# Mutating a minibinder against an ASCH domain

The surface this binder covered on its target, an ASCH domain-containing protein, was built mostly from strands and loops. It mixed exposed hydrophobic side chains with arginines and a few acidic residues. Every effect on binding described here, like every structure, came from a prediction model and not from a laboratory experiment.

Target sequence: MILGFRTTHKGRPTGFVEKINSGQKIHTLREDKNQRWRAGRHIEFATGVRTKQYSQFKNDTCKSTQRVFMSMGQVRLEISIDDTYLYPPDIKELAINDGFDTVEDFYNWFVPLVQEAEKDGKHGLPLRLIHWTDKRY

Starting binder, 86 residues: SSYIDAIFKALSDLFQPPDDEDDDDDDETDKLMDKVYEGVDNAMEYSDDDDVEYAIELLEEYIEKNKDNPFAVDFIKEVIKELKNR

Computed backbone of the complex, before any changes:
């Protein structure tokens, strides 16, 4: 299955291709309402999806998935993995392993998505954490 | 069948360029791909074998029509693989 990665966000390079190839980025977070992602799924890593600049850069296999839920708290984004609440050190580990340089970059990516979901009357944003390594939280 | 038509409708939506330069296009792209695979699952469950085989023939023609779109070629090949894996 094709898994697309952005090369820019808010006018800045993401570095995701380099981070995936180096083993620094070891997972991704996606909406997956129909549960398409599961252990054993082939992953085709690509950039420029839906464009003429489309390029595959890696192949791997989904090792496992975990359920993630994000919601806006009074102070910050609140995150759970498999119904276990994450505290700030755990959020930093998740963000770095997801290929962000800082927790702030991770929040800048996900806060707008969670806010949009909550405007639609939902209580937060359910996501699937897609692993292509043995790491689990 | 209506299930095969749903696959081609979803593919048509996926292969249209994004409407604007909004940074949120990756989320829409994942939703559009998911809709194609939902259509594949429905066709595998509810369509007869002759309809599925005809859909594969149409998809092979669709590859040729989209030969200048490397994403479309690769994605349609994955759809064909899923339909053959029954």

Initially, the binder's first helix and following loop met target Arg50, helix 2 ran past target Arg6, Arg30 and Arg36, and helix 4 covered target Ile2, Val49 and Tyr54. Each design mutated the incumbent, the best binder so far, and was compared with it. All mutations were in the binder.

## Asp24→Pro

Asp24→Pro outperformed the starting binder in silico and became the incumbent. The loop aspartate had no lasting partner, whereas proline rested against target Thr51. Its ring may also have stiffened the loop, although binder Asp26 lost its salt bridge to target Arg6.

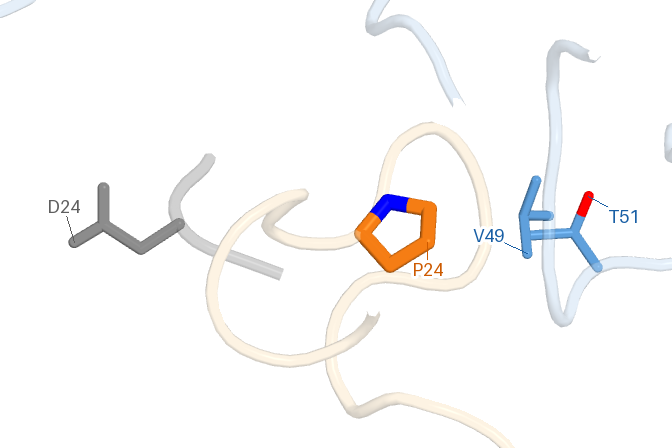
Asp24→Pro near target Val49 and Thr51, with the old side chain gray, the new one orange and target residues blue. Throughout, dashed lines are the polar contacts of just the one model drawn; the description keeps to bonds found in a majority of the models.

## Asp26→Val and Asp74→Ala

Together, Asp26→Val and Asp74→Ala were expected to help, and both were carried forward. In helix 2, valine lay against target Arg6 as aspartate had. In helix 4, alanine still touched target Tyr54 but gave up hydrogen bonds to it and target Gln56. Shedding charges that are costly to bury may have paid off, though neither mutation was tested alone.

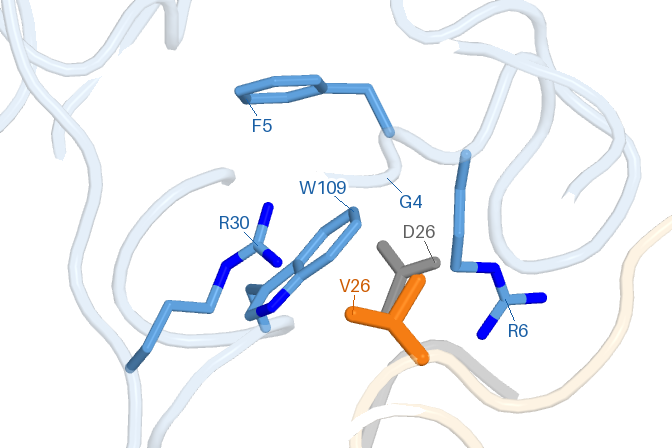
Asp26→Val among target Phe5, Arg6, Arg30 and Trp109.

## Thr29→Asn, Tyr37→Phe and Glu38→Asp

Thr29→Asn, Tyr37→Phe and Glu38→Asp, all in helix 2, left predicted binding about the same. Asn29 added a hydrogen bond to target Arg50 and Asp38 a salt bridge to target Arg36, while Phe37 lost touch with target Met1. The new polar contacts brought no net gain, so the incumbent stayed.

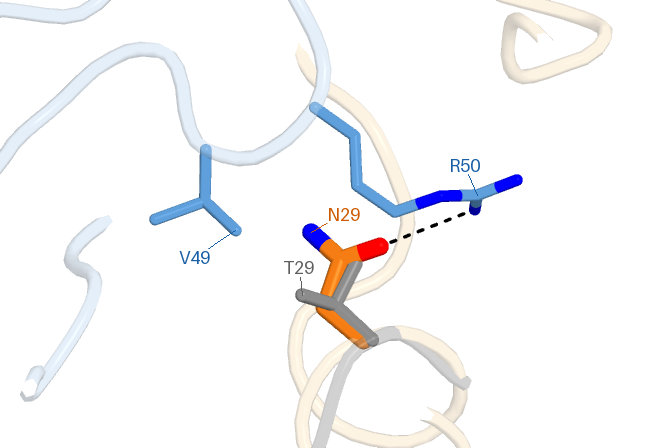
Thr29→Asn beside target Val49 and Arg50.

## Gln16→Ala and Tyr54→Glu

The design with Gln16→Ala and Tyr54→Glu tied with the incumbent in silico and was set aside. Loop residue 16 hydrogen-bonded to target Arg50 through its backbone, which alanine could do too. Binder position 54, in helix 3, engaged the target in neither form.

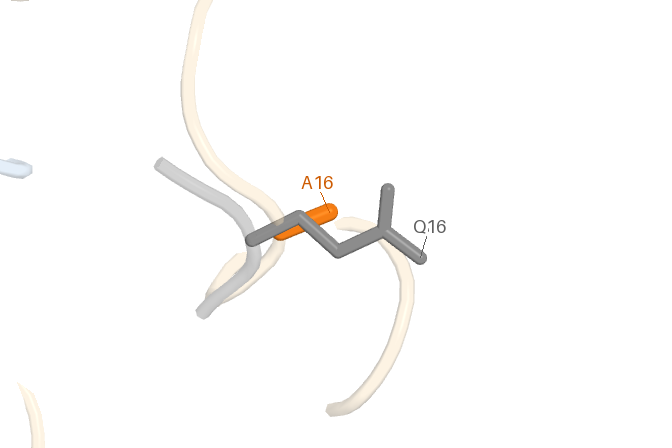
Gln16→Ala, with no target residue near enough to be drawn.

## Leu14→Tyr

Leu14→Tyr was expected to hurt badly. Both residues, in helix 1, leaned on target Arg50 and hydrogen-bonded to it through the backbone, so the local contacts did not explain the drop. Binder Pro70 did lose target Tyr54, suggesting that the bulkier ring might have disturbed the wider fit.

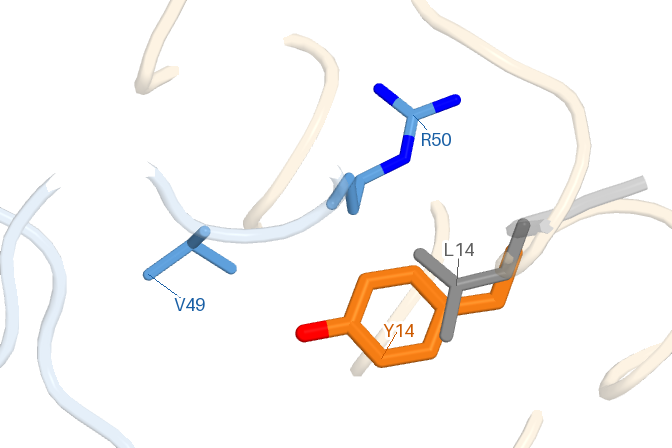
Leu14→Tyr next to target Val49 and Arg50.

## Glu21→Pro and Tyr37→Phe

Combining Glu21→Pro with Tyr37→Phe gave a design that underperformed in silico. Loop position 21 still only grazed target Thr51, and Phe37 kept tyrosine's contacts with target Met1 and Arg36. Nearby, however, binder Asp34 lost its salt bridge to that arginine. Phe37 had appeared in an earlier tie, casting some suspicion on the proline.

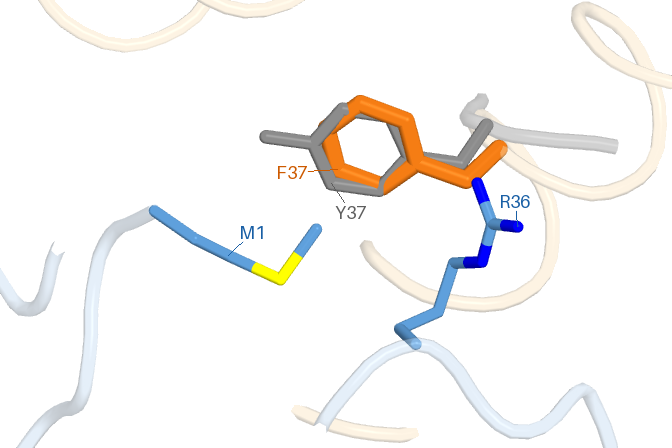
Tyr37→Phe against target Met1 and Arg36.

## Glu21→Asp and Val26→Glu

No clear change was predicted for Glu21→Asp with Val26→Glu. Asp21 no longer reached the target. Glu26 extended to target Phe5 and Trp109, hydrogen-bonded to the backbone of target Arg6 and formed a salt bridge with target Arg30. Meanwhile binder Asp23 lost its bridge to target Arg6, which may have offset those gains. Valine was retained.

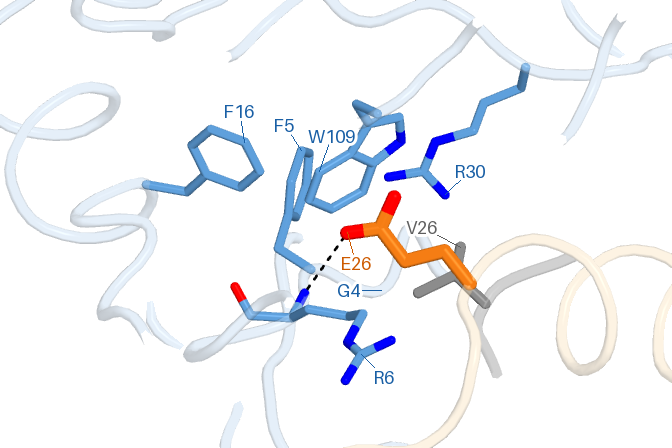
Val26→Glu among target Phe5, Arg6, Arg30 and Trp109.

## Ala74→Gly

With Ala74→Gly, the binder underperformed by a wide margin in silico. Alanine's methyl group had sat against target Tyr54, which glycine merely skimmed, and binder Phe71 lost contact with target Ile2. Glycine probably left a gap and loosened helix 4.

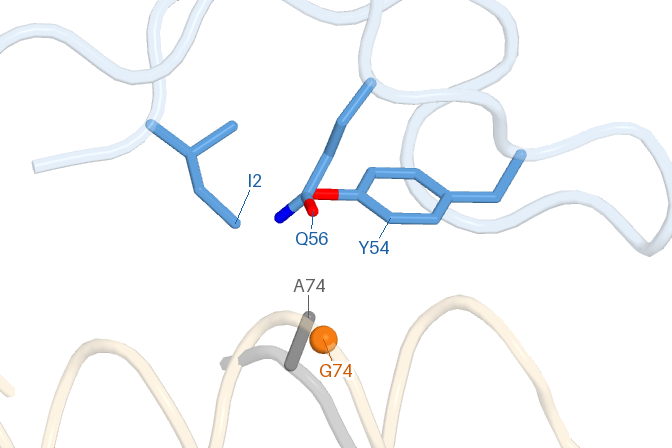
Ala74→Gly facing target Ile2, Tyr54 and Gln56.

## Lys31→His

Lys31→His was expected neither to help nor to hurt, and was not adopted. The helix 2 lysine had only brushed target Glu31, so little was apparently lost when histidine failed to engage it.

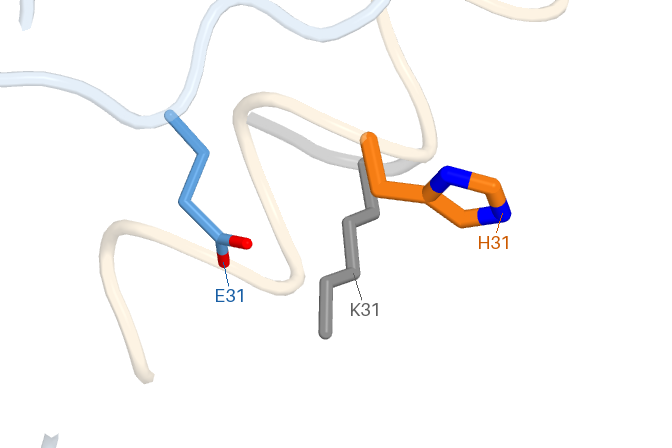
Lys31→His near target Glu31.

## Leu14→Asp, Glu21→Gln and Asp23→Thr

The trio Leu14→Asp, Glu21→Gln and Asp23→Thr was expected to hurt. Asp14 let go of target Arg50, and Gln21 found no partner. Thr23 gave up the loop aspartate's salt bridge to target Arg6 and hydrogen bonds to target Thr8. The binder settled in a different position, plausibly because it had lost both footholds.

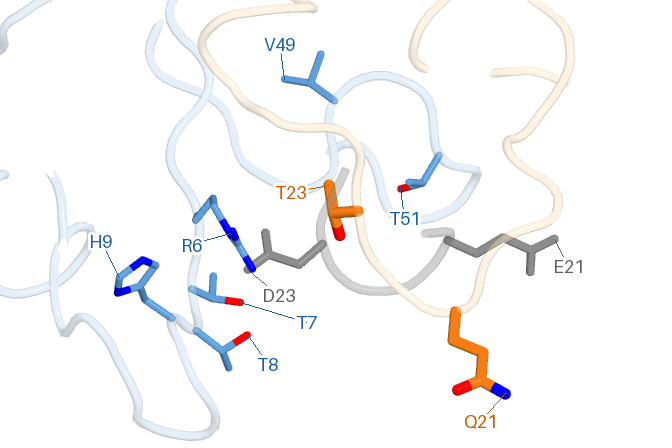
Asp23→Thr and Glu21→Gln near target Arg6, Thr7, Thr8 and Thr51.

## Asp22→Phe, Asp27→Val and Glu78→Asn

Asp22→Phe, Asp27→Val and Glu78→Asn outperformed the incumbent in silico and were all carried forward. In helix 2, Asp27 had sat uncomfortably near target Glu31, whereas valine met hydrophobic target Leu113. In helix 4, Glu78 had faced another acid, target Glu44. Asparagine hydrogen-bonded to it instead, giving up a bond to the backbone of target Met1. Loop position 22 stayed clear of the target. Relief of charge repulsion was a likely explanation, though the credit could not be divided.

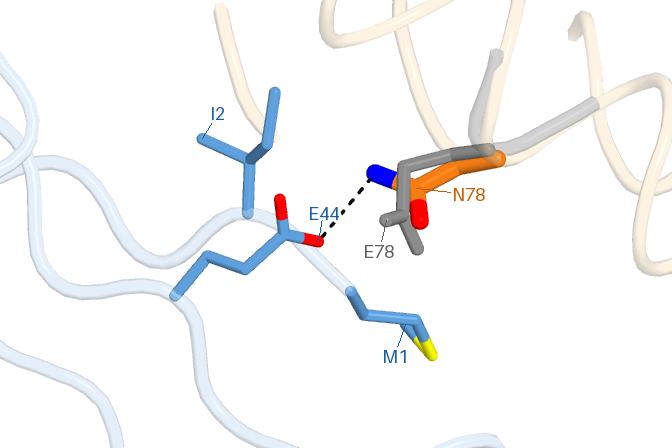
Glu78→Asn beside target Met1, Ile2 and Glu44.

## Tyr3→Leu and Lys31→Arg

Tyr3→Leu plus Lys31→Arg came out level in silico, leaving the incumbent in place. Position 3, in helix 1, had no target partner either way. Arg31 formed a salt bridge with target Glu31, but such pairs often yield little when water can compete for them.

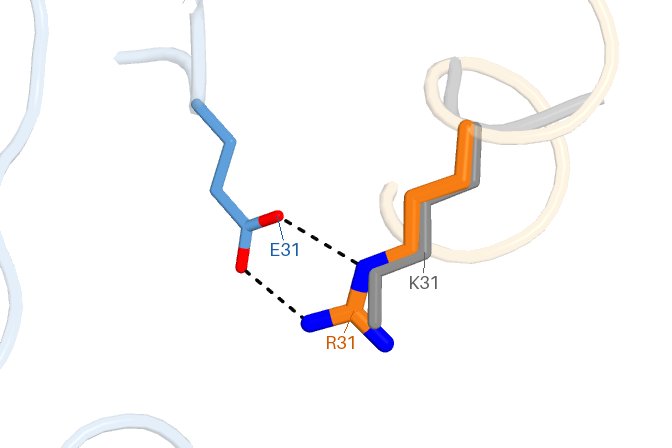
Lys31→Arg beside target Glu31.

## Val27→Gln, Phe71→Val and Ala74→Leu

The combination of Val27→Gln, Phe71→Val and Ala74→Leu underperformed severely in silico. Gln27 still touched target Leu113. In helix 4, Phe71 had spanned target Ile2, Val49, Arg50 and Tyr54, while valine reached only target Arg50 and Thr51. Leu74 touched target Ile2 and Tyr54, but perhaps could not replace the broad aromatic face, or itself crowded the site.

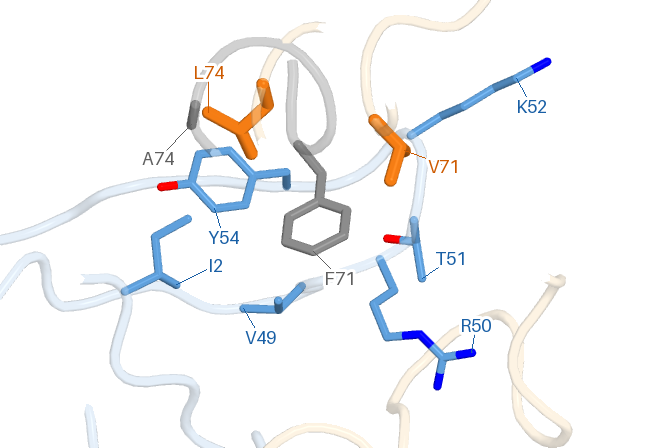
Phe71→Val and Ala74→Leu against target Ile2, Val49, Arg50 and Tyr54.

## Met33→Glu and Asp34→Asn

A large loss was predicted when Met33→Glu joined Asp34→Asn in helix 2. Glu33 put a charge at the edge of hydrophobic target Ile2 and Val49, and binder Thr29 lost contact with that valine. The binder's new Asn34 still hydrogen-bonded to target Asn34 but lacked the salt bridge to target Arg36. Either change could have been responsible.

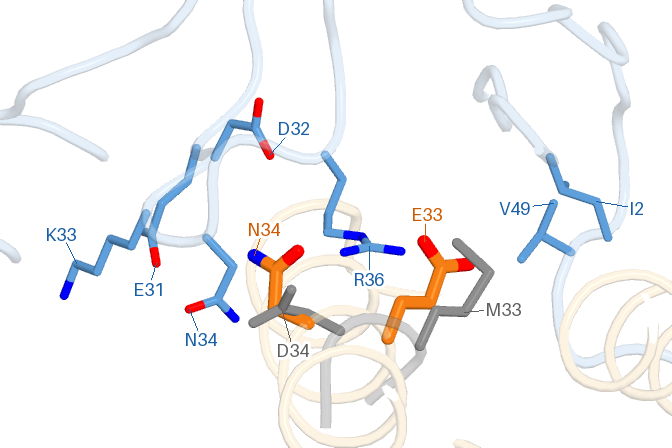
Met33→Glu and Asp34→Asn near target Ile2, Asn34, Arg36 and Val49.

## Thr29→Leu

On its own, Thr29→Leu was expected to hurt greatly. Leucine touched target Val49 and Arg50 just as threonine had, but binder Pro18 lost that arginine. Since asparagine had been tolerated in an earlier combination, this spot may have needed a compact, polar side chain.

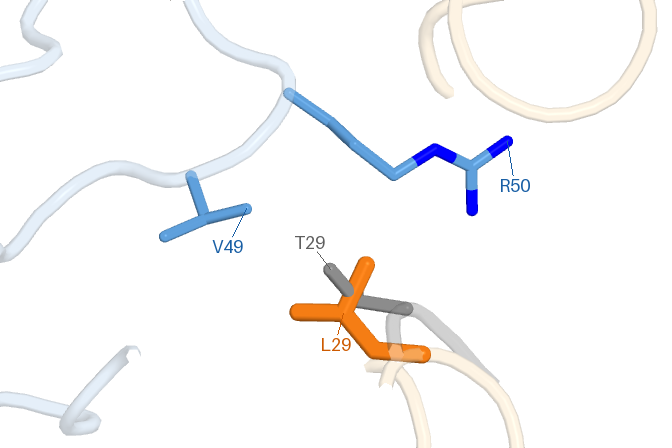
Thr29→Leu beside target Val49 and Arg50.

## Glu21→Ile, Asp23→Tyr and Glu82→Asp

Glu21→Ile, Asp23→Tyr and Glu82→Asp fell far behind the incumbent in silico. Ile21 remained peripheral. Tyr23 lay against target Arg6 and Thr8 but lost aspartate's salt bridge and its hydrogen bonds to target Thr7 and Thr8. In helix 4, the shorter Asp82 no longer reached target Arg41. These polar losses together probably accounted for the decline.

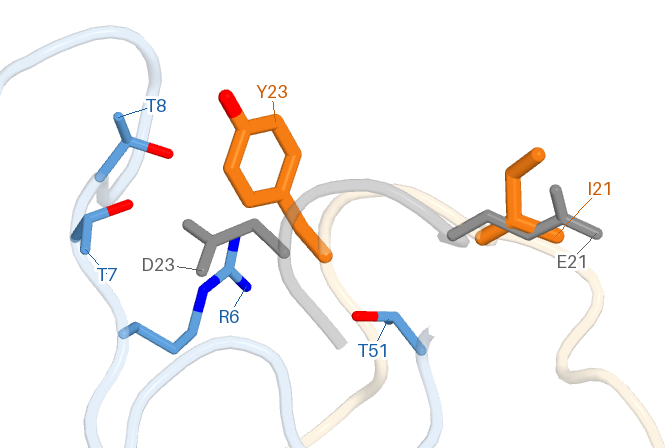
Asp23→Tyr and Glu21→Ile near target Arg6, Thr7, Thr8 and Thr51.

## Glu21→Leu and Tyr37→Arg

Paired with Tyr37→Arg, Glu21→Leu underperformed in silico. Leu21 only grazed target Thr51. Arg37 kept contact with target Met1 and Arg36 but brought positive charge to an already basic patch, a possible cost. Binder Glu82 also lost its salt bridge to target Arg41.

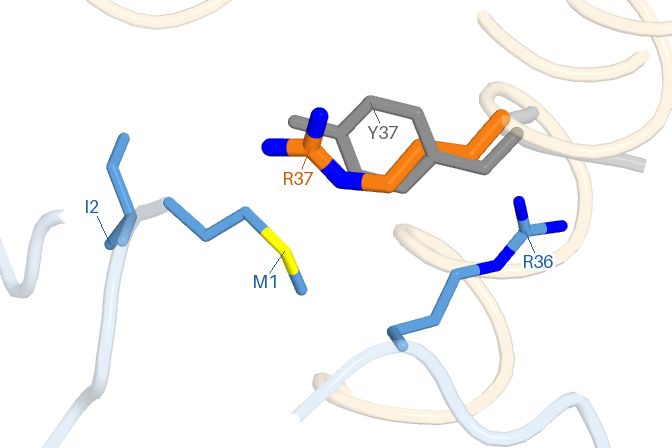
Tyr37→Arg beside target Met1, Ile2 and Arg36.

## The best design

The overall best carried Asp22→Phe, Asp24→Pro, Asp26→Val, Asp27→Val, Asp74→Ala and Glu78→Asn. It far outperformed the start in silico, and its interface was modelled with confidence.

Final sequence: SSYIDAIFKALSDLFQPPDDEFDPDVVETDKLMDKVYEGVDNAMEYSDDDDVEYAIELLEEYIEKNKDNPFAVAFIKNVIKELKNR

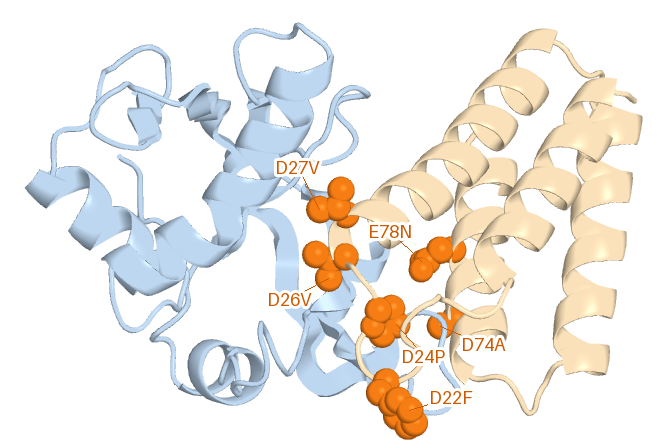
The final complex, with the target pale blue, the binder pale orange and side chains that differ from the start as orange spheres.

## What this target wants

The predictions favored hydrophobic cover over target Ile2, Val49 and Tyr54, supplied by a large aromatic at binder position 71, with Pro70, Phe75 and a small Ala74 around it. Near target Arg50 they favored leucine at binder position 14 and a compact polar residue at 29. Proline at 24 suited target Thr51.

Acids were favored where they had a positive partner: binder Asp23 with target Arg6, Asp34 with target Arg36, and Glu82 with target Arg41, although each was only changed alongside other mutations. Binder Asp30 also paired with target Arg30 but was never varied. Near target Glu31 and Glu44, the favored residues were neutral, namely binder Val27 and Asn78.

The clearest things to avoid were binder Tyr14, Leu29 and Gly74, each predicted to be very costly alone. With less certainty, the predictions also discouraged charge at binder position 33, arginine at 37 and non-acidic residues at 21. Extra salt bridges did not by themselves make a design better.